Point mutations in a minibinder against a cellobiose PTS IIA component

The target was the IIA component of a bacterial cellobiose PTS family porter.

Target sequence: MKKEDLQLAAFEIILNSGNARTLVHEAFNAMRDKNNQLAKQKLQEANDELLKAHQAQTDLLQEYANGTEIEMEIIMVHAQDHLMTTMTLREVAIEMLTLYQKVNEKGISS

Starting minibinder sequence: SREALRALQQALIAFATAVNVDEAQAGAREVLEEFKDDPELAEQLRDVLAKAEELRRQGLPDGEVLRQARQYVLELFKEVAAQ

The two are predicted to dock like this:
């Protein structure tokens, strides 16, 4: 695998993870605005972006398993970190949505 | 060129990690300042900044501006890498 091809794969992971992270922040904003339907929609859109990033990672692992020589680059380490932290952030946001829903049902939100 | 690829990488990272368009543009301007003595690269970086501003002027929300700007920088990287 050419160095530039590995860099491109890393940037695709970073790009899709960044898109997902933006959507998770928009979901938090929607929760604060008491728009839980929009928050849920944004978290689903974030999942769609994360699936693209995960597919790029899976494709790379498939190349490795097929015997393609892959020279590790620091940008790929950053890409994996960005992906994993964004996936975790989305999981937390899902739990926070549940909390906001319960608060809104009891009329405590402000 | 290798310097052009590094500059586009820095710009892509700035757009991918920013939480809004203003932060992304600030990061891209820092990259532009670092590479200002390369006129072709400086023009490409100005095109990235102009693209983001144009999308915002169309009334797109920041999330969509960032998504499209990120893709634009990635396509520039692919073009330079193919040279």
């Amino acid at each position: 695998m050419k160095k530039e091809d590995l860099q491109l794969a890393a940037f695709e992971i970073i790009l899709n993870s960044g898109n997902a992270r933006t959507l998770v922040h928009e979901a938090f904003n929607a929760m604060r605005d008491k728009n839980n339907q929009l928050a849920k929609q944004k978290l689903q859109e974030a999942n769609d972006e994360l699936l693209k990033a995960h597919q790029a990672q899976t494709d790379l692992l498939q190349e490795y398993a097929n015997g393609t020589e892959i020279e590790m680059e620091i940008i790929m380490v950053h890409a994996q970190d960005h992906l994993m932290t964004t996936m975790t952030l989305r999981e937390v946001a899902i739990e926070m949505l549940t909390l906001y829903q319960k608060v809104n049902e009891k009329g405590i939100s402000s | 060129s290798r310097e052009a690829l590094r500059a586009l990488q820095q710009a892509l990272i700035a757009f991918a990690t920013a939480v809004n368009v203003d932060e992304a543009q600030a990061g891209a301007r820092e990259v532009l300042e670092e590479f200002k003595d390369d006129p072709e690269l400086a023009e490409q970086l100005r095109d990235v900044l102009a693209k983001a501003e144009e999308l915002r002027r169309q009334g797109l929300p920041d999330g969509e501006v960032l998504r499209q700007a990120r893709q634009y920088v990635l396509e520039l990287f692919k073009e330079v890498a193919a040279q």

All structures and binding effects described here were computed, and none should be taken as an experimental result.

After V73L, in helix 4 of the binder, the predicted affinity for the target was about the same. Neither valine nor leucine made a lasting contact with the target, and although binder I13 lost its packing against target F11, this had no evident cost. The starting design remained the template, meaning the best design so far and the one on which the next variant was built.

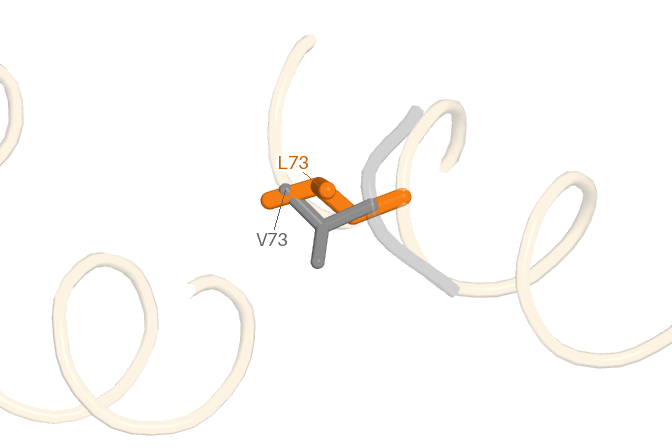
V73L, with no target residue near enough to draw; close-ups show the old side chain in gray, the new one in orange and any target residues in blue. Only one of the repeated predictions is pictured each time, with dashes for its possible hydrogen bonds; the text counts only contacts that most of the models share.

Relative to the template, A81H gave an equivalent predicted binder. The alanine, near the end of helix 4, rested against target E4. Histidine kept that contact and added a hydrogen bond to the E4 backbone. Elsewhere, binder I13 reached target I75, while the backbone of binder G63 lost its hydrogen bond to target E26. The gains and the loss may have offset each other, and the mutation was not kept.

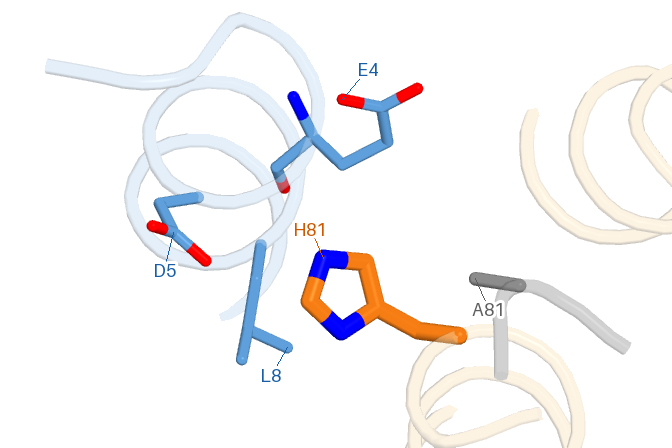
A81H beside target E4, D5 and L8.

Taken together, L12I+F77E appeared to disfavor binding in the predictions. In the template, L12 of helix 1 and F77 of helix 4 both leaned on target F11, and F77 also met target L8. The variant could not be placed reliably on the target, so its contacts were unknown. A carboxylate would plausibly suit this hydrophobic patch poorly, but the branching change at position 12 could also have contributed. The template stood.

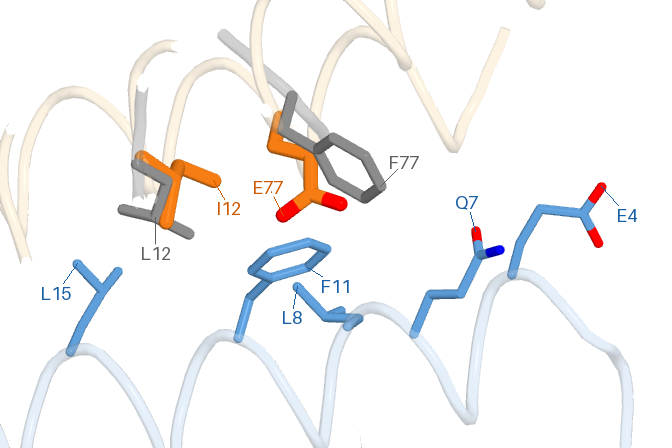
L12I+F77E with target E4, Q7, L8, F11 and L15.

Swapping in Y72F+A81L, both in helix 4, produced a stronger predicted binder. Position 72 had no stable contact with the target, with or without its hydroxyl, and leucine at 81 lay against target E4 as alanine had. The larger side chain may have covered more of the glutamate's nonpolar stem, or phenylalanine may have suited the binder's own fold. Neither mutation was tried alone, so neither could take the credit. The pair became part of the template.

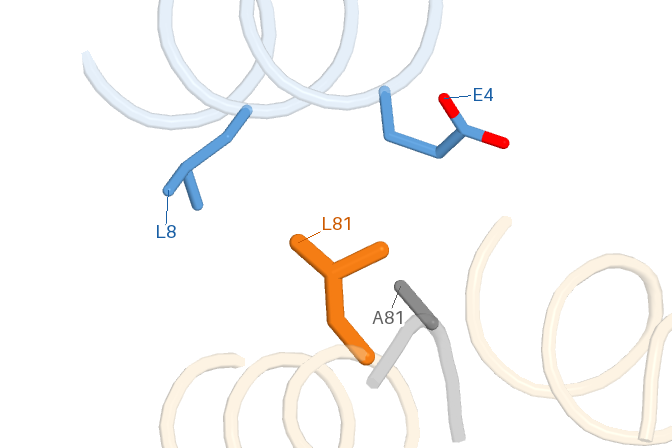
A81L beside target E4 and L8.

After Q9W+L66Y, the computed affinity was lower. Binder Q9, in helix 1, had contacted target F11, whereas tryptophan spread across target A10, F11, I14 and I75. In helix 4, L66 had only grazed target T22, and tyrosine packed against it. These contacts did not explain the decline, and they showed that a more extensive interface need not be predicted to bind better. Both mutations were dropped.

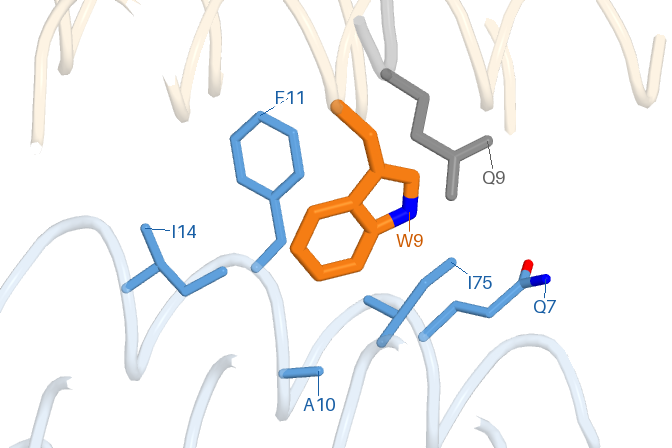
Q9W among target Q7, A10, F11, I14 and I75.

Compared with the template, K78G+L81H made a poorer predicted binder. K78, in helix 4, had lain against target L8 and formed a salt bridge with target E12, and glycine did neither. H81 retained leucine's contact with target E4 and hydrogen-bonded to its backbone. Losing the lysine's interactions was a likely cost, as was placing a flexible glycine in a helix, though the removal of L81 may have mattered too. The template was unchanged.

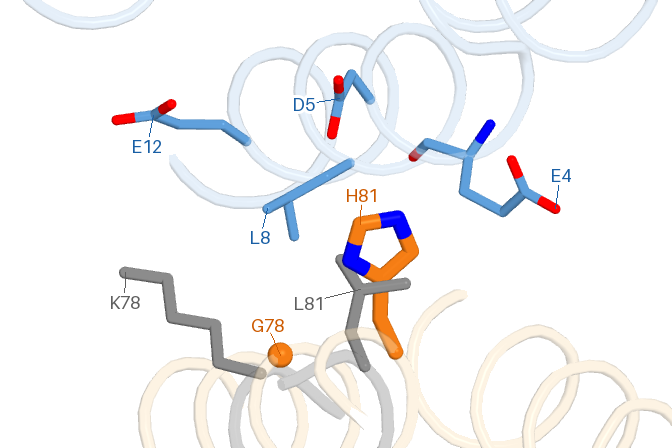
K78G+L81H with target E4, D5, L8 and E12.

Taken on its own, R70I appeared to disfavor modelled binding strongly. This helix 4 arginine had packed along target L15 and G18 while hydrogen-bonding to the G18 backbone and to target N19 and T22. With isoleucine, no dependable bound arrangement emerged. A short, branched hydrocarbon has neither arginine's reach nor its hydrogen-bond donors, so the mutation probably removed an anchor of the interface. R70 was retained.

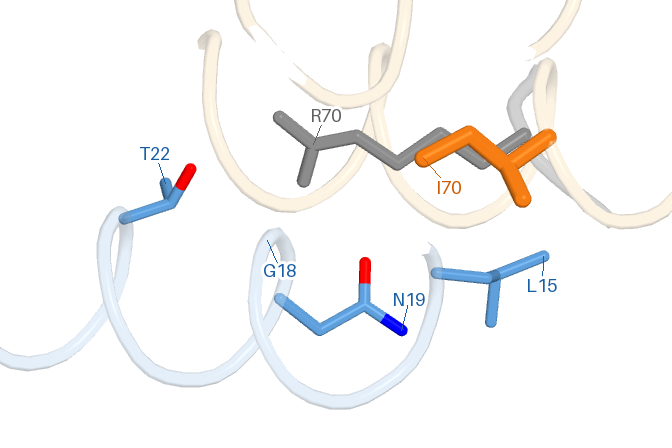
R70I laid onto the template's pose, with target L15, G18, N19 and T22.

Introducing G63R left the design a far weaker predicted binder. G63, early in helix 4, had sat just within reach of target T22 and E26. Arginine might have seemed a natural partner for that glutamate, but the variant's position on the target was too uncertain to assign contacts. One possibility was that this close approach left no room for a long side chain. Glycine stayed.

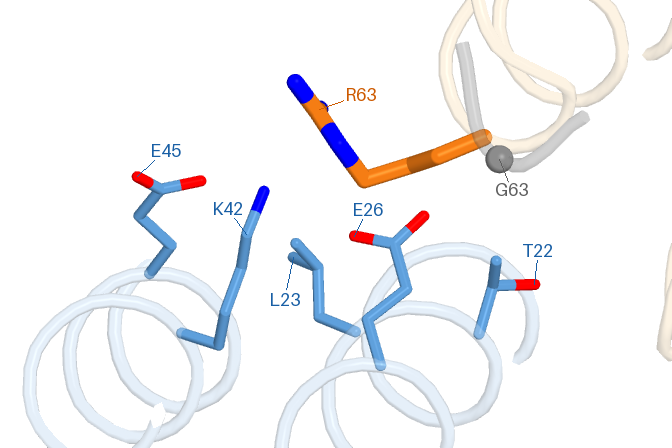
G63R with target T22, L23, E26, K42 and E45.

After L45V, the predicted affinity was higher. Position 45 lay in helix 3, and neither leucine nor valine there held any contact with the target. The change at the interface came in helix 1, where binder I13 now packed against target H78. A smaller side chain may have let the binder's helices settle differently, although the contacts did not establish this. L45V was carried forward in the template.

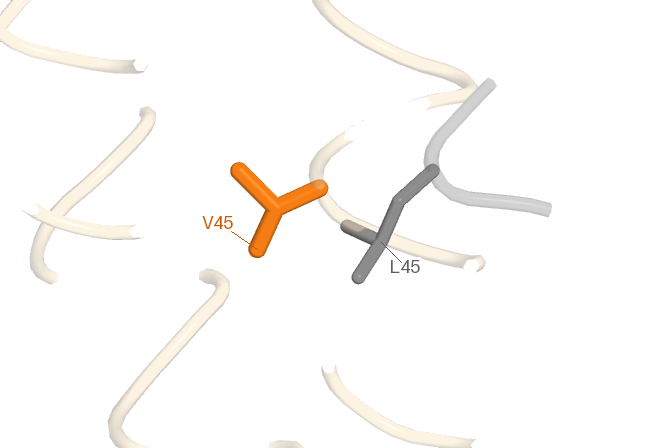
L45V, with no target residue close enough to be shown.

Relative to this new template, V73L made a poorer binder in the predictions. Valine now brushed target F11, while leucine made no lasting contact. In addition, binder L12 came away from target I14, and binder L74 from target F11. The same mutation had been neutral in the starting design, where V73 had no steady contact, which suggested that the packing around this position had become less tolerant of extra bulk. Valine was kept.

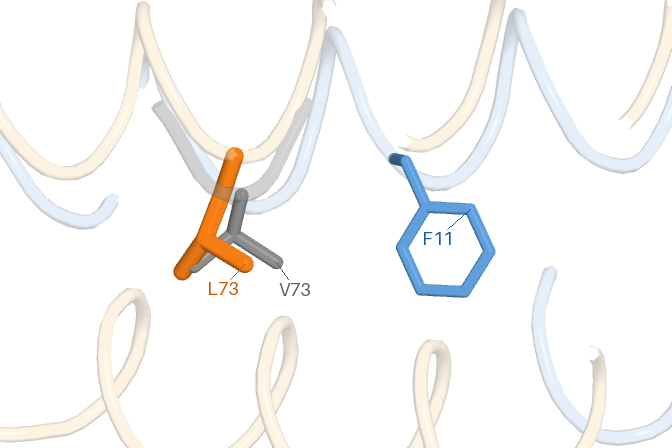
V73L near target F11.

Taken as a pair, F77I+L81V appeared neutral for predicted binding. The ring of F77 had spanned target Q7, L8 and F11, whereas isoleucine reached only F11. One helical turn along, V81 kept the contact with target E4 and picked up target L8, perhaps making up for some of what the ring had covered. Binder V19, in a loop, lost its contact with target H25. With no net gain, the pair was not adopted.

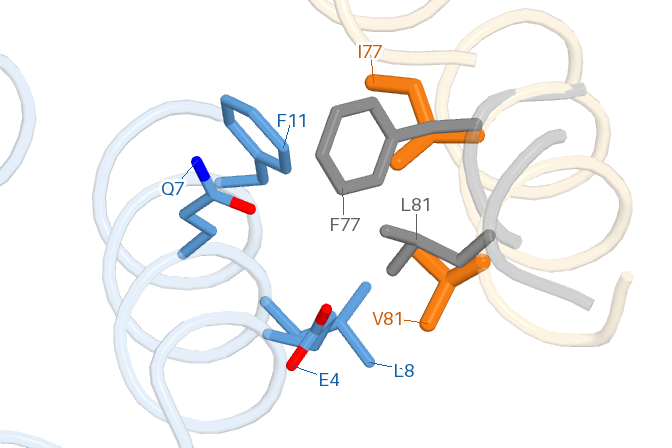
F77I+L81V with target E4, Q7, L8 and F11.

Swapping in L81R gave a weaker predicted binder. Arginine lay against target E4, as leucine had, and added a salt bridge with target D5, so the contacts alone did not account for the result. Exposed salt bridges often yield little because water already solvates both charges well, and this one may not have repaid the loss of leucine's nonpolar surface. L81 remained in the template.

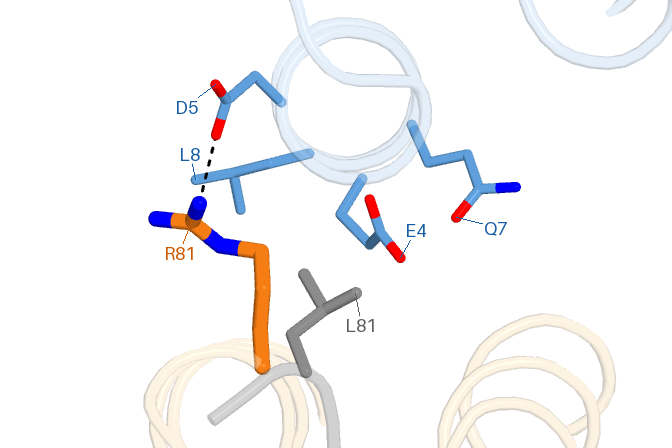
L81R beside target E4, D5, Q7 and L8.

After I13D, the computed affinity was much higher. Isoleucine, in helix 1, had simply rested against target H78. Aspartate preserved that packing and formed hydrogen bonds with target H78 and H82, and binder Q9 also gained a hydrogen bond to H78. Histidine rings can donate hydrogen bonds to a carboxylate, so the likely explanation was that aspartate satisfied polar groups that isoleucine could only cover. This variant became the template.

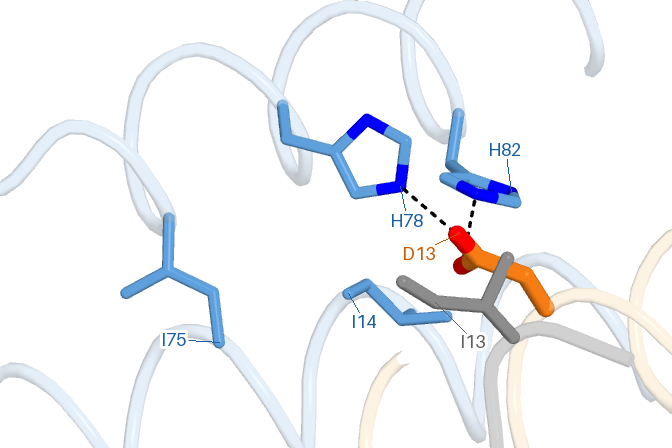
I13D with target I14, I75, H78 and H82.

Set against that template, A16Q+F77T was predicted to bind far more poorly. A16, in helix 1, had made only glancing contact with target I14, G18, R21 and H82. Glutamine pressed against I14, G18 and H82 and hydrogen-bonded to H82. Threonine at 77 kept target F11 but gave up target Q7 and L8, and binder L8 gained a contact with F11 as binder V73 lost its own. Crowding at 16, the missing ring at 77, or both could have been responsible. Neither mutation was kept.

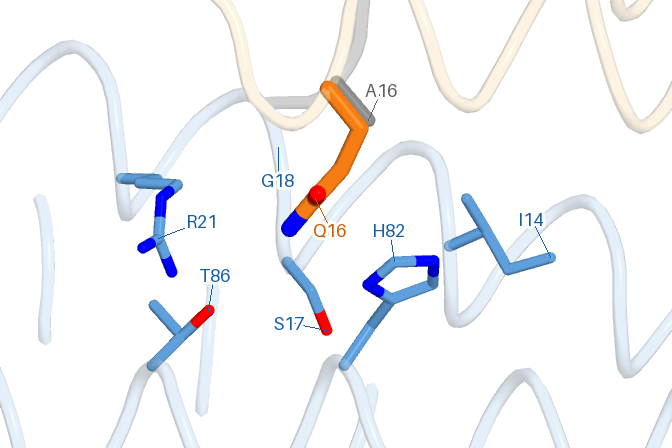
A16Q among target I14, S17, G18, R21, H82 and T86.

By itself, V73K appeared to work strongly against predicted binding. In this template valine packed against target F11, while lysine merely skimmed target L15. Binder L8 came into contact with F11, and the hydrogen bond from binder Q9 to target H78 disappeared. A long, charged side chain probably fitted badly beside the hydrophobic patch and may have disturbed the seating of helix 1. The template kept V73.

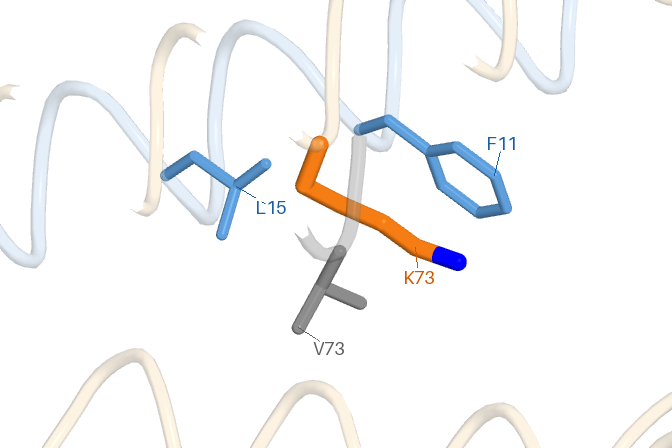
V73K near target F11 and L15.

Introducing A16G+F77L left the design a weaker binder in the predictions. Glycine still grazed target G18, R21 and H82 but no longer I14, and leucine held target F11 without reaching Q7 or L8. Binder L5 and L81 gained contacts with F11, while binder V73 lost that contact and binder Q9 lost its hydrogen bond to target H78. Glycine may have loosened helix 1, and leucine may have filled the ring's place incompletely, but the two effects could not be separated. The variant was set aside.

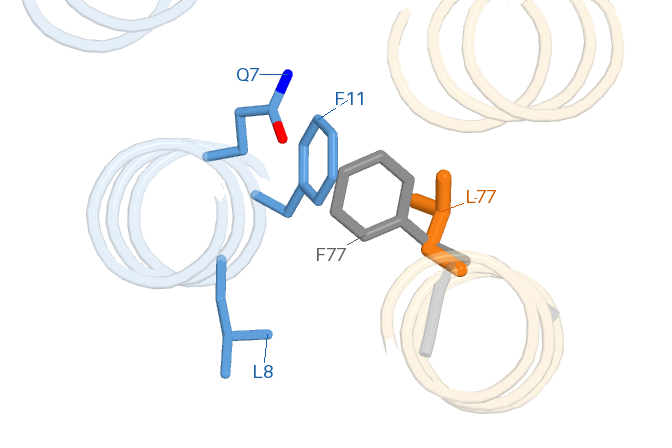
F77L with target Q7, L8 and F11.

The best design of the series carried I13D+L45V+Y72F+A81L. It was predicted to bind far better than the starting design, and its interface was modelled with confidence.

Final sequence: SREALRALQQALDAFATAVNVDEAQAGAREVLEEFKDDPELAEQVRDVLAKAEELRRQGLPDGEVLRQARQFVLELFKEVLAQ

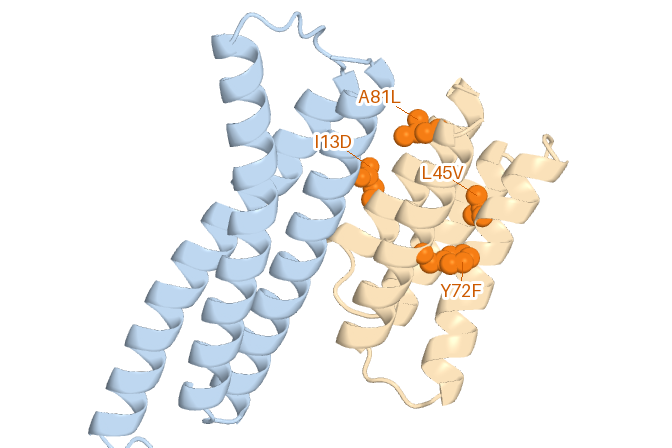
The whole final complex, with the target in pale blue, the binder in pale orange and the side chains that differ from the start as orange spheres.

The predictions favored a binder that covered the target's hydrophobic patch of L8, F11, I14 and L15 with nonpolar side chains, here binder L12, V73, L74 and F77. Valine suited position 73, where leucine was at best neutral and lysine was very costly. Phenylalanine was the safest choice at 77, although it was only ever replaced alongside another mutation, and isoleucine was tolerated together with V81. At the edge of the patch, leucine at 81 was preferred to arginine against target E4, and the best design retained K78 against target L8.

Beside this patch, the predictions favored specific polar partners: aspartate at binder position 13 for target H78 and H82, supported by binder Q9, and arginine at 70 for target G18, N19 and T22. They also favored glycine over arginine at 63 and, away from the interface, valine over leucine at 45. On the weaker evidence of paired mutations, they favored keeping alanine at 16 and avoiding large aromatics at 9 and 66, polar residues at 77 and glycine at 78. Added bulk or an added salt bridge did not by itself assure stronger predicted binding.